# Mutating an antibody Fv against ribosomal protein eL14

Target, large ribosomal subunit protein eL14: MSAMEVGRVCVKLKGREAGRRCVIVDIIDRNYVLVTGPEDLTGVRRRRVNMSHLEPLDEKIDIERNATDEEVKAALTA

Starting antibody Fv: VH: QVQLVQSGAEVKKPGASVKVSCKASGYTFTSRFLNWVRQAPGQGLEWIGVILTSRGMPWLDQKFKDRVTITVDKSTSTAYMELSSLRSEDTAVYYCARMDLSDLPLYYWGQGTLVTVSS VL: EIVLTQSPATLSLSPGERATLSCRASESLLYTGTNQLNWFQQKPGQPPKLLIHAANKLESGVPSRFSGSGSGTDFTLTISSLEPEDFAVYFCQQSFVLFGTFGGGTKVEIK

Modelled complex:
Amino acid sequence: MSAMEVGRVCVKLKGREAGRRCVIVDIIDRNYVLVTGPEDLTGVRRRRVNMSHLEPLDEKIDIERNATDEEVKAALTA
Amino acid sequence: QVQLVQSGAEVKKPGASVKVSCKASGYTFTSRFLNWVRQAPGQGLEWIGVILTSRGMPWLDQKFKDRVTITVDKSTSTAYMELSSLRSEDTAVYYCARMDLSDLPLYYWGQGTLVTVSS
Amino acid sequence: EIVLTQSPATLSLSPGERATLSCRASESLLYTGTNQLNWFQQKPGQPPKLLIHAANKLESGVPSRFSGSGSGTDFTLTISSLEPEDFAVYFCQQSFVLFGTFGGGTKVEIK
């Protein structure tokens, strides 16, 4: 079972962006994380999301906490 | 060995319902997405929906949302797809198929269940 | 919503000929350096069989005459020299989003 952590690739389970991939860029508290697709890559906007609305995938990318969308995109396309 | 074994062929009348089962073995049932896909005779593949088995959480193609129910029974490692208000155009082979959490394609397919709807 | 368009619908060829099958996606399928586009072969009375995942990665046991290419939105399946067992229907499928999408298929039939 993959951990909810910075760099974790997830699938959004709820909302208009459901079924699309995103990456955790920050752990806000025990219920919320900050994610980004980024939008120009997956359609998922940078925003706070409840962890229960995410399913973690096995894949993790190497980024620092609060990485910019440009940094995330670079890691996702490397 | 991963296996998906489906229930047997069904013959139904218009207006009835059908419930197809898909029993999984050879992997951890609750860590995967399980899809339902159908194929009418001589036609292409038509995606019906997917369920996240750990949460029992389904997503359906909009054309099926009013007639299809997808569920799981974790204790038997079995998924179900029920299609109601059957019409002749629902005659098809119904498949379950599994993807992994690593963004992989539908590697494993059930043998298919022929559902025939005839008046 | 991602739409996959396959062409041609039917490809009539003889054994030994080269088959080229096209799949076009309505949006880019590239993520994590890989294209989330898969190719399946289906023979009558059988479930689809995965041939290629990630656009160009051949599945174990699939003959080397099969190859996949393309990136972003335009993808190609090539069979370099058709064998009798290759006359079948071929589908592309995207795994970029969780919700499945298949192309309409290309039937490769004997001329």

Residues are numbered sequentially along each chain. In the starting model, heavy-chain CDR-H1 and CDR-H2 covered target Leu13 and Glu55. Light-chain CDR-L3 lay along target Ala18 to Arg21, while CDR-L1 reached Arg21, Glu59 and the helical residues Leu41, Thr42 and Leu76. Nothing was measured experimentally; all structures and binding effects are computational predictions.

## 1. Heavy-chain R55K, light-chain T32N

Predicted affinity rose with heavy-chain R55K and light-chain T32N. Lys55 kept arginine's contacts with target Leu13 and the Ser52 backbone, but gave up the hydrogen bond to Leu54 and the salt bridge to Glu55. Asn32 preserved threonine's hydrogen bonds and added packing against target Leu76. Either mutation could have been responsible, and the pair became the best design so far.

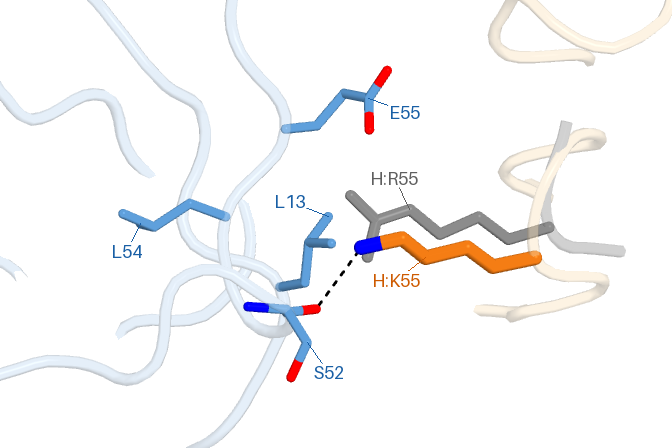
Heavy-chain R55K near target Leu13, Ser52, Leu54 and Glu55, with the old side chain gray, the new one orange and target residues blue. Each close-up shows one of several predicted models, with close polar atoms joined by dashes; only those that persist from model to model count as bonds in the text.

## 2. Heavy-chain L101T, light-chain Y31M/N32M/V97L

Computed binding went down sharply with heavy-chain L101T and light-chain Y31M/N32M/V97L. Light-chain Met31 lost the tyrosine's contacts with target Val9, Leu41 and Leu76, and its neighbor Met32 lacked the hydrogen bonds to target Glu59 and Leu76. The other mutated residues kept their partners, making CDR-L1 the likelier cause. The variant was dropped.

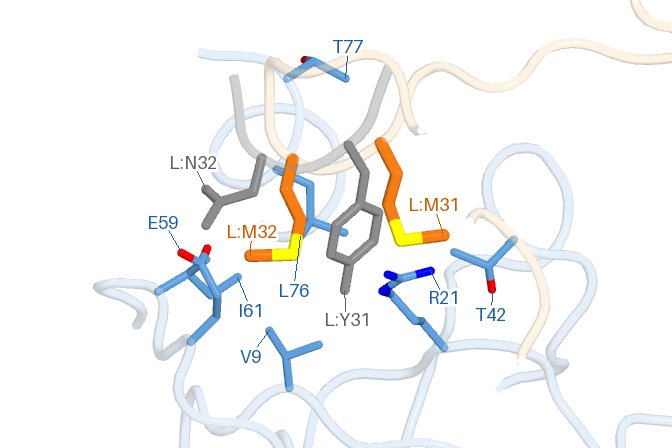
Light-chain Y31M/N32M with target Val9, Arg21, Glu59 and Leu76.

## 3. Light-chain L98Q

Light-chain L98Q had a negative predicted effect. Glutamine maintained the backbone hydrogen bond with target Gly19 but no longer rested against Val11. A polar amide probably suits that hydrocarbon surface less well than leucine, which was retained.

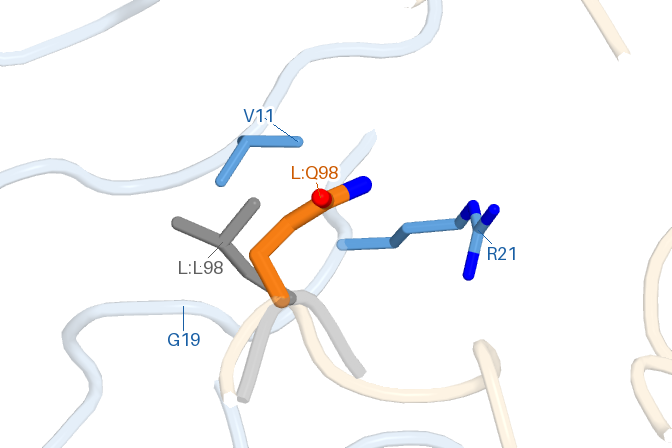
Light-chain L98Q beside target Val11, Gly19 and Arg21.

## 4. Light-chain L30I/S95E

With light-chain L30I/S95E, predicted affinity fell steeply. Light-chain residue 30 remained peripheral, and Glu95 kept the backbone hydrogen bond to target Arg21. Nearby, light-chain Asn32 and Gln36 lost packing against target Glu59 and Arg21, respectively. The loops may have shifted, but the mutated residues' own contacts did not explain the fall. Neither mutation was kept.

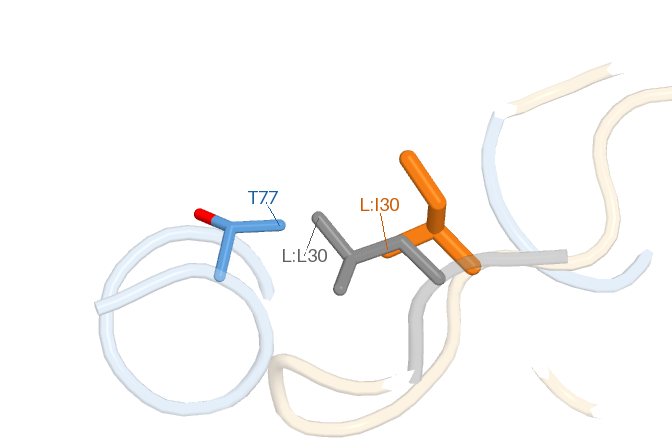
Light-chain L30I near target Thr77.

## 5. Light-chain F96D/V97F

Light-chain F96D/V97F greatly decreased predicted affinity and was discarded. Asp96 lost the ring's packing against target Thr42, while Phe97 added contact with target Gly19. Light-chain Asn32 also let go of target Glu59. Replacing an aromatic ring with a charge that is costly to bury may have hurt, as may the extra bulk next door.

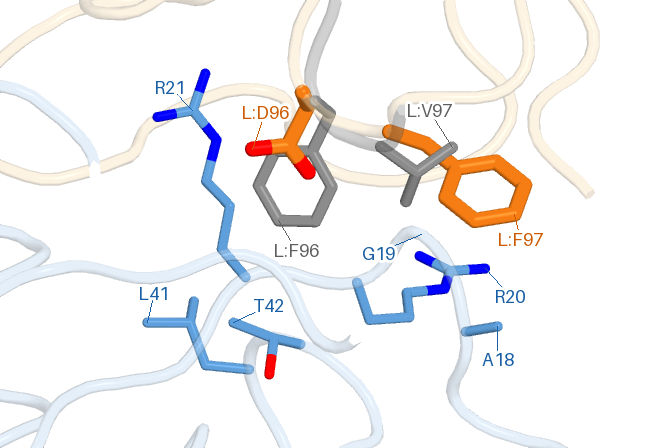
Light-chain F96D/V97F with target Gly19, Arg20, Arg21 and Thr42.

## 6. Heavy-chain L52P

The predicted effect of heavy-chain L52P was strongly negative. Proline still touched target Glu55 but lost Leu13, and heavy-chain Lys55 and Trp59 lost their hydrogen bonds to the target backbone. Proline restricts backbone geometry and probably reshaped CDR-H2, at a cost that new contacts elsewhere did not repay. Leucine stayed.

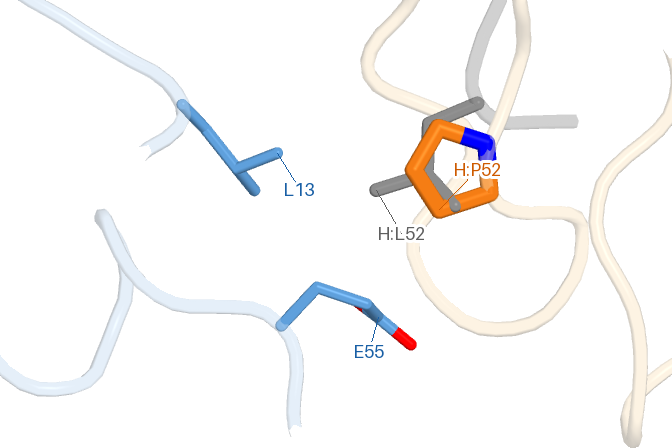
Heavy-chain L52P beside target Leu13 and Glu55.

## 7. Light-chain Y31M/Q36D

Light-chain Y31M/Q36D sent computed binding far down. Asp36 formed a salt bridge with target Arg21, but Met31 lost target Val9 and Leu41, and backbone hydrogen bonds disappeared elsewhere. As in variant 2, flexible methionine may have been a poor substitute for a broad ring. Both mutations were set aside.

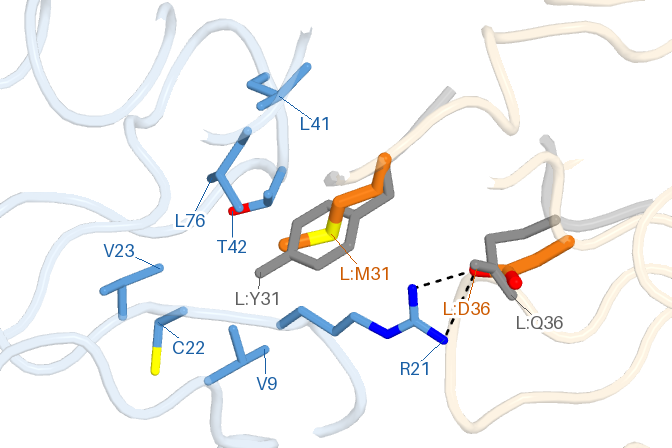
Light-chain Y31M/Q36D with target Val9, Arg21, Leu41 and Leu76.

## 8. Heavy-chain S31V, light-chain N32I

Predicted affinity decreased with heavy-chain S31V and light-chain N32I, so neither was adopted. Heavy-chain Ser31 had only grazed target Met1, and valine made no lasting contact. Light-chain Ile32 preserved the packing but could not hydrogen-bond to target Glu59, suggesting that this carboxylate prefers a polar partner.

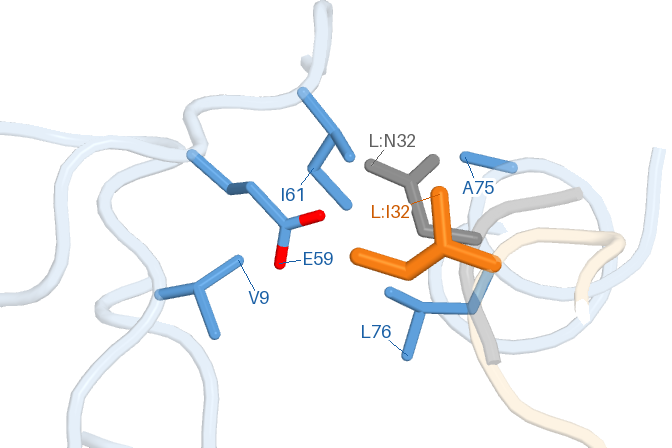
Light-chain N32I near target Glu59 and Leu76.

## 9. Heavy-chain L101R/D103N, light-chain S95K/F96T

A large fall in predicted affinity followed heavy-chain L101R/D103N with light-chain S95K/F96T. Heavy-chain Arg101 lost the backbone hydrogen bond with target Asp58, and light-chain Thr96 did not reach target Thr42. Light-chain Lys95 also brought positive charge near target Arg21, possibly causing repulsion. These effects could not be separated, and the variant was dropped.

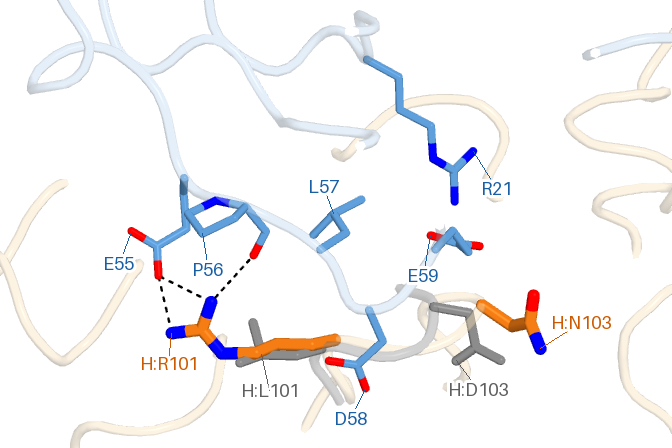
Heavy-chain L101R/D103N with target Arg21, Asp58 and Glu59.

## 10. Light-chain Y31F

Computed binding went up with light-chain Y31F. The ring still lay against target Val9, Arg21, Thr42 and Leu76, although contact with Leu41 lapsed. Removing the hydroxyl plausibly spared the cost of burying a polar group in largely nonpolar surroundings. This variant became the best design so far.

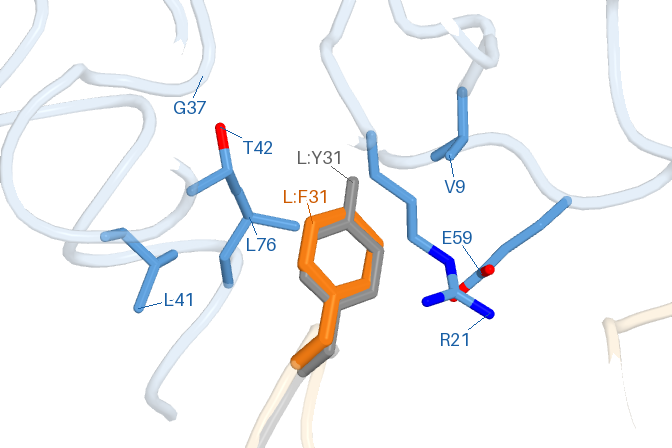
Light-chain Y31F among target Val9, Arg21, Leu41, Thr42 and Leu76.

## 11. Light-chain V97T

Light-chain V97T left predicted affinity essentially unchanged. Threonine has nearly the shape of valine and leaned on target Arg20 as valine had, so the added polarity appeared to be tolerated. The best design so far stayed as it was.

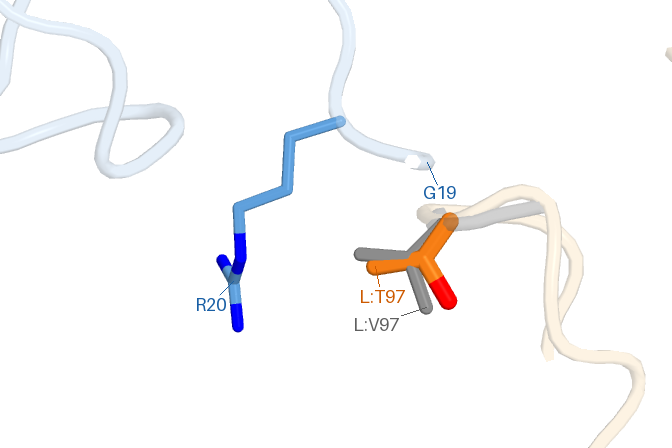
Light-chain V97T beside target Gly19 and Arg20.

## 12. Heavy-chain L101K

With heavy-chain L101K, computed binding held about level. This CDR-H3 position had lost its backbone hydrogen bond to target Asp58 in variant 10, and lysine, like leucine, merely brushed that residue. No salt bridge formed, and the variant was not adopted.

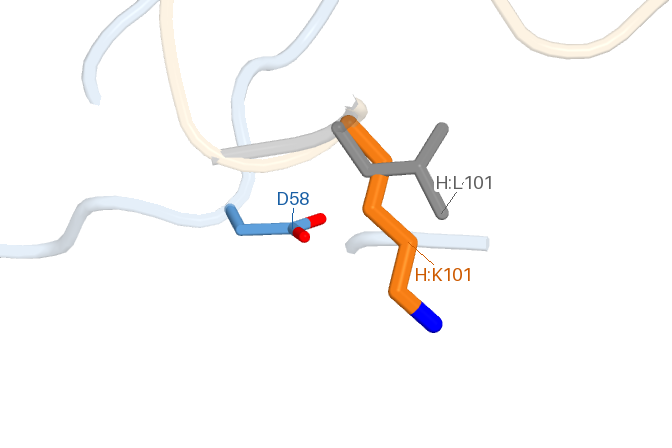
Heavy-chain L101K near target Asp58.

## 13. Light-chain T34K

Light-chain T34K increased predicted affinity. Threonine had made no persistent contact, whereas the longer, positively charged lysine reached from CDR-L1 to form a salt bridge with target Glu59. That pairing probably outweighed the approach of acidic heavy-chain Asp103 to the same glutamate. The mutation was carried forward.

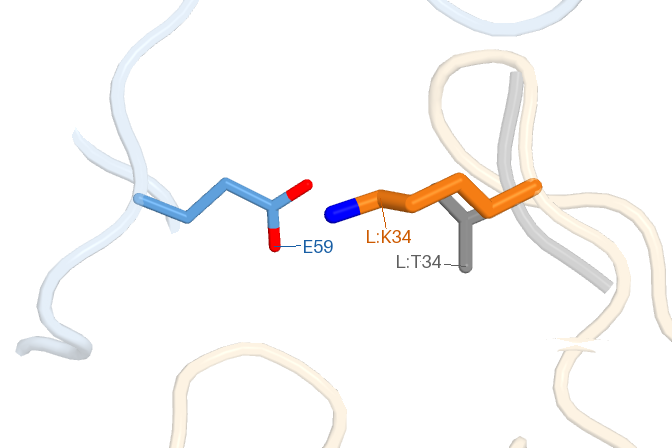
Light-chain T34K with target Glu59.

## 14. Heavy-chain R32Y/L101K, light-chain G33H/V97T

Together, heavy-chain R32Y/L101K and light-chain G33H/V97T had a positive predicted effect, giving a new best design so far. Light-chain His33 kept glycine's backbone hydrogen bond with target Leu76. It also packed along the target's C-terminal Leu76, Thr77 and Ala78 and hydrogen-bonded to the backbone of Ala75 and Ala78.

Heavy-chain Lys101 now made a salt bridge with target Glu55 and a backbone hydrogen bond with Asp58. Heavy-chain Tyr32 stayed clear of the target, and light-chain Thr97 remained against target Arg20. Because L101K and V97T had each been neutral alone, the histidine is a plausible contributor, but the lysine's new contacts leave the credit uncertain.

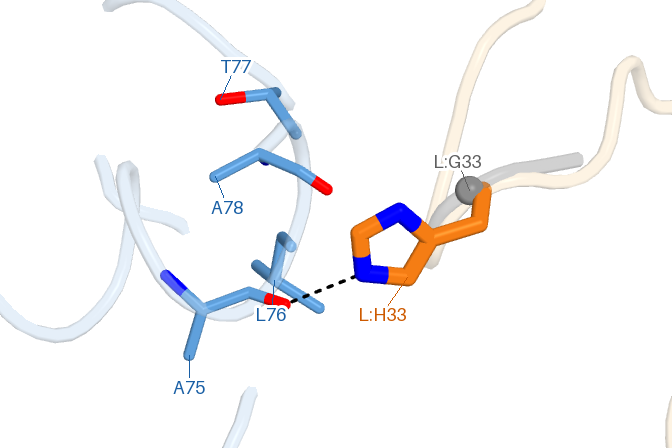
Light-chain G33H beside target Ala75, Leu76, Thr77 and Ala78.

## 15. Light-chain E27N

Predicted affinity hardly moved with light-chain E27N. Asparagine gave up the salt bridge to target Arg20, a pairing that had come and gone in earlier models and apparently contributed little. Glutamate was retained.

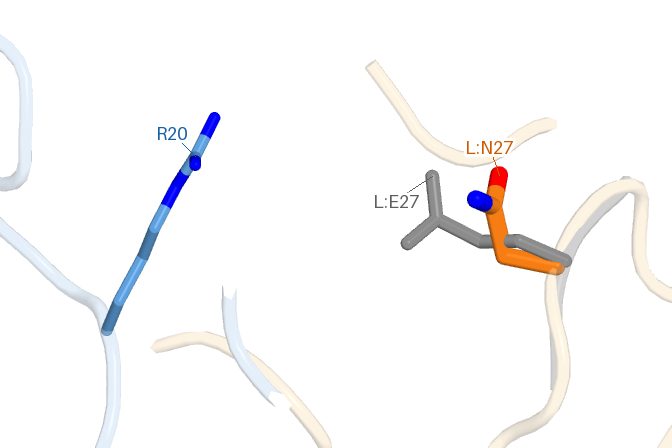
Light-chain E27N near target Arg20.

## 16. Heavy-chain F33N, light-chain N32D/S95T/L98I

Heavy-chain F33N with light-chain N32D/S95T/L98I lowered computed binding substantially. Light-chain Asp32 lost its hydrogen bond and packing with target Glu59, consistent with repulsion between carboxylates. Heavy-chain Asn33 only skimmed target Glu55, where phenylalanine had packed. Both CDR-L3 replacements kept their contacts, though they may still have contributed. The variant was discarded.

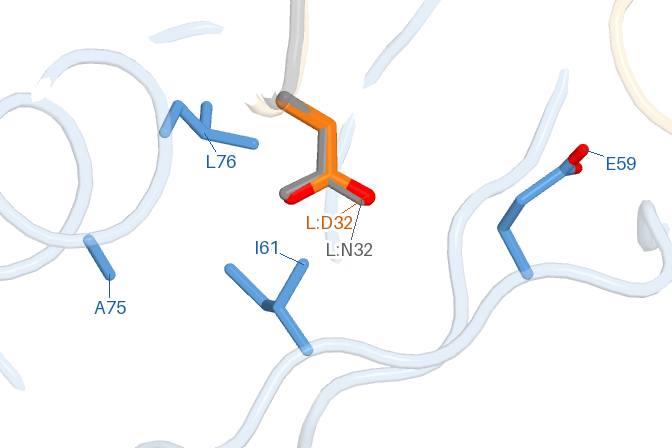
Light-chain N32D with target Glu59 and Leu76.

## 17. Heavy-chain L104W, light-chain L98E

Predicted affinity fell markedly with heavy-chain L104W and light-chain L98E. The tryptophan gained packing against target Arg21 and Leu57, but the glutamate lost both target Val11 and the backbone hydrogen bond with Gly19. Alongside variant 3, this suggested that light-chain position 98 needs a nonpolar side chain. Neither mutation was kept.

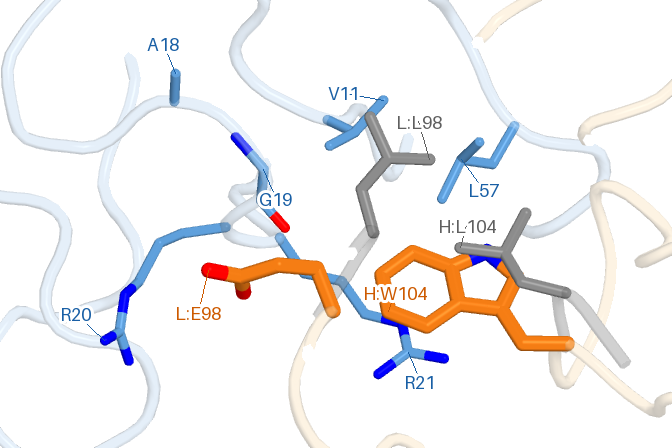
Light-chain L98E and heavy-chain L104W with target Val11, Gly19, Arg21 and Leu57.

## 18. Heavy-chain D103F, light-chain L30I/F31I/S95I

For heavy-chain D103F with light-chain L30I/F31I/S95I, the predicted effect was strongly negative. D103F removed a like charge near target Glu59, but light-chain Ile31 touched only target Arg21, losing Val9, Thr42 and Leu76. Light-chain His33 also lost packing against target Leu76. Loss of the ring at light-chain position 31 was again a likely, though unisolated, cause, and the variant was dropped.

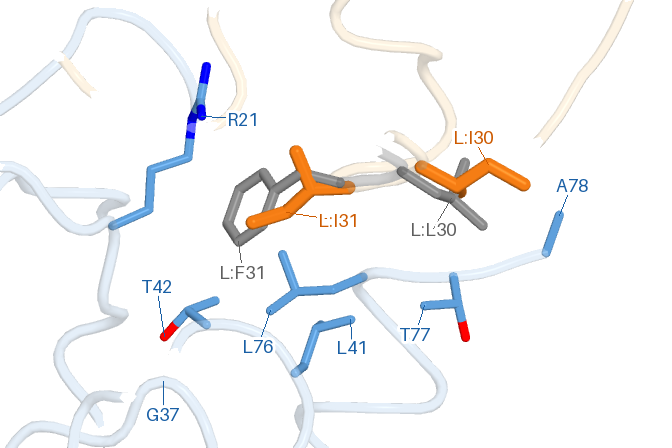
Light-chain L30I/F31I with target Arg21, Leu41, Thr42 and Leu76.

## What the predictions favor

Variant 14 was the best overall, with a confidently modelled interface and predicted affinity far above that of the start. It carried heavy-chain R32Y/R55K/L101K and light-chain Y31F/T32N/G33H/T34K/V97T.

Final sequence: VH: QVQLVQSGAEVKKPGASVKVSCKASGYTFTSYFLNWVRQAPGQGLEWIGVILTSKGMPWLDQKFKDRVTITVDKSTSTAYMELSSLRSEDTAVYYCARMDKSDLPLYYWGQGTLVTVSS VL: EIVLTQSPATLSLSPGERATLSCRASESLLFNHKNQLNWFQQKPGQPPKLLIHAANKLESGVPSRFSGSGSGTDFTLTISSLEPEDFAVYFCQQSFTLFGTFGGGTKVEIK

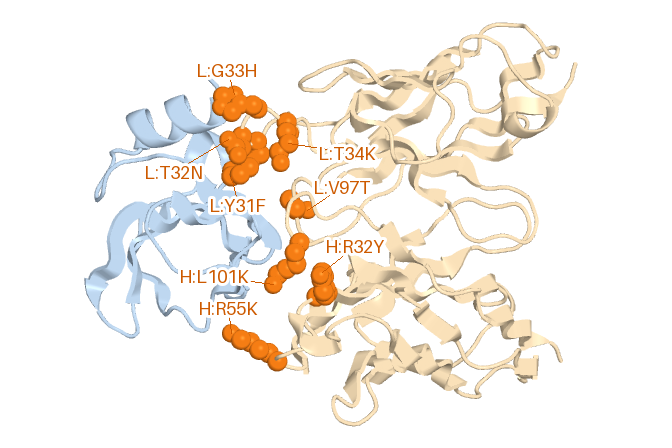
The final complex, with the target pale blue, the antibody pale orange and side chains that differ from the start as orange spheres.

The predictions favor a light-chain CDR-L1 that combines aromatic packing with polar partners for target Glu59. Single mutations support light-chain Phe31, against target Val9, Arg21, Thr42 and Leu76, and light-chain Lys34, opposite target Glu59. Combined mutations suggest a neutral hydrogen-bond donor at light-chain position 32 and histidine at 33, along the target's C-terminus.

Elsewhere, the models favor leucine at light-chain 98, against target Val11, and at heavy-chain 52, against target Leu13. Light-chain Ser95 and Phe96 seem worth preserving, although neither was mutated alone. Heavy-chain Lys101 can engage target Glu55 and Asp58, depending on its surroundings, while light-chain positions 27 and 97 tolerate modest changes.

The predictions argue against proline at heavy-chain 52 and polar or charged residues at light-chain 98. With less certainty, they also disfavor nonaromatic residues at light-chain 31 and acidic or nonpolar ones at light-chain 32.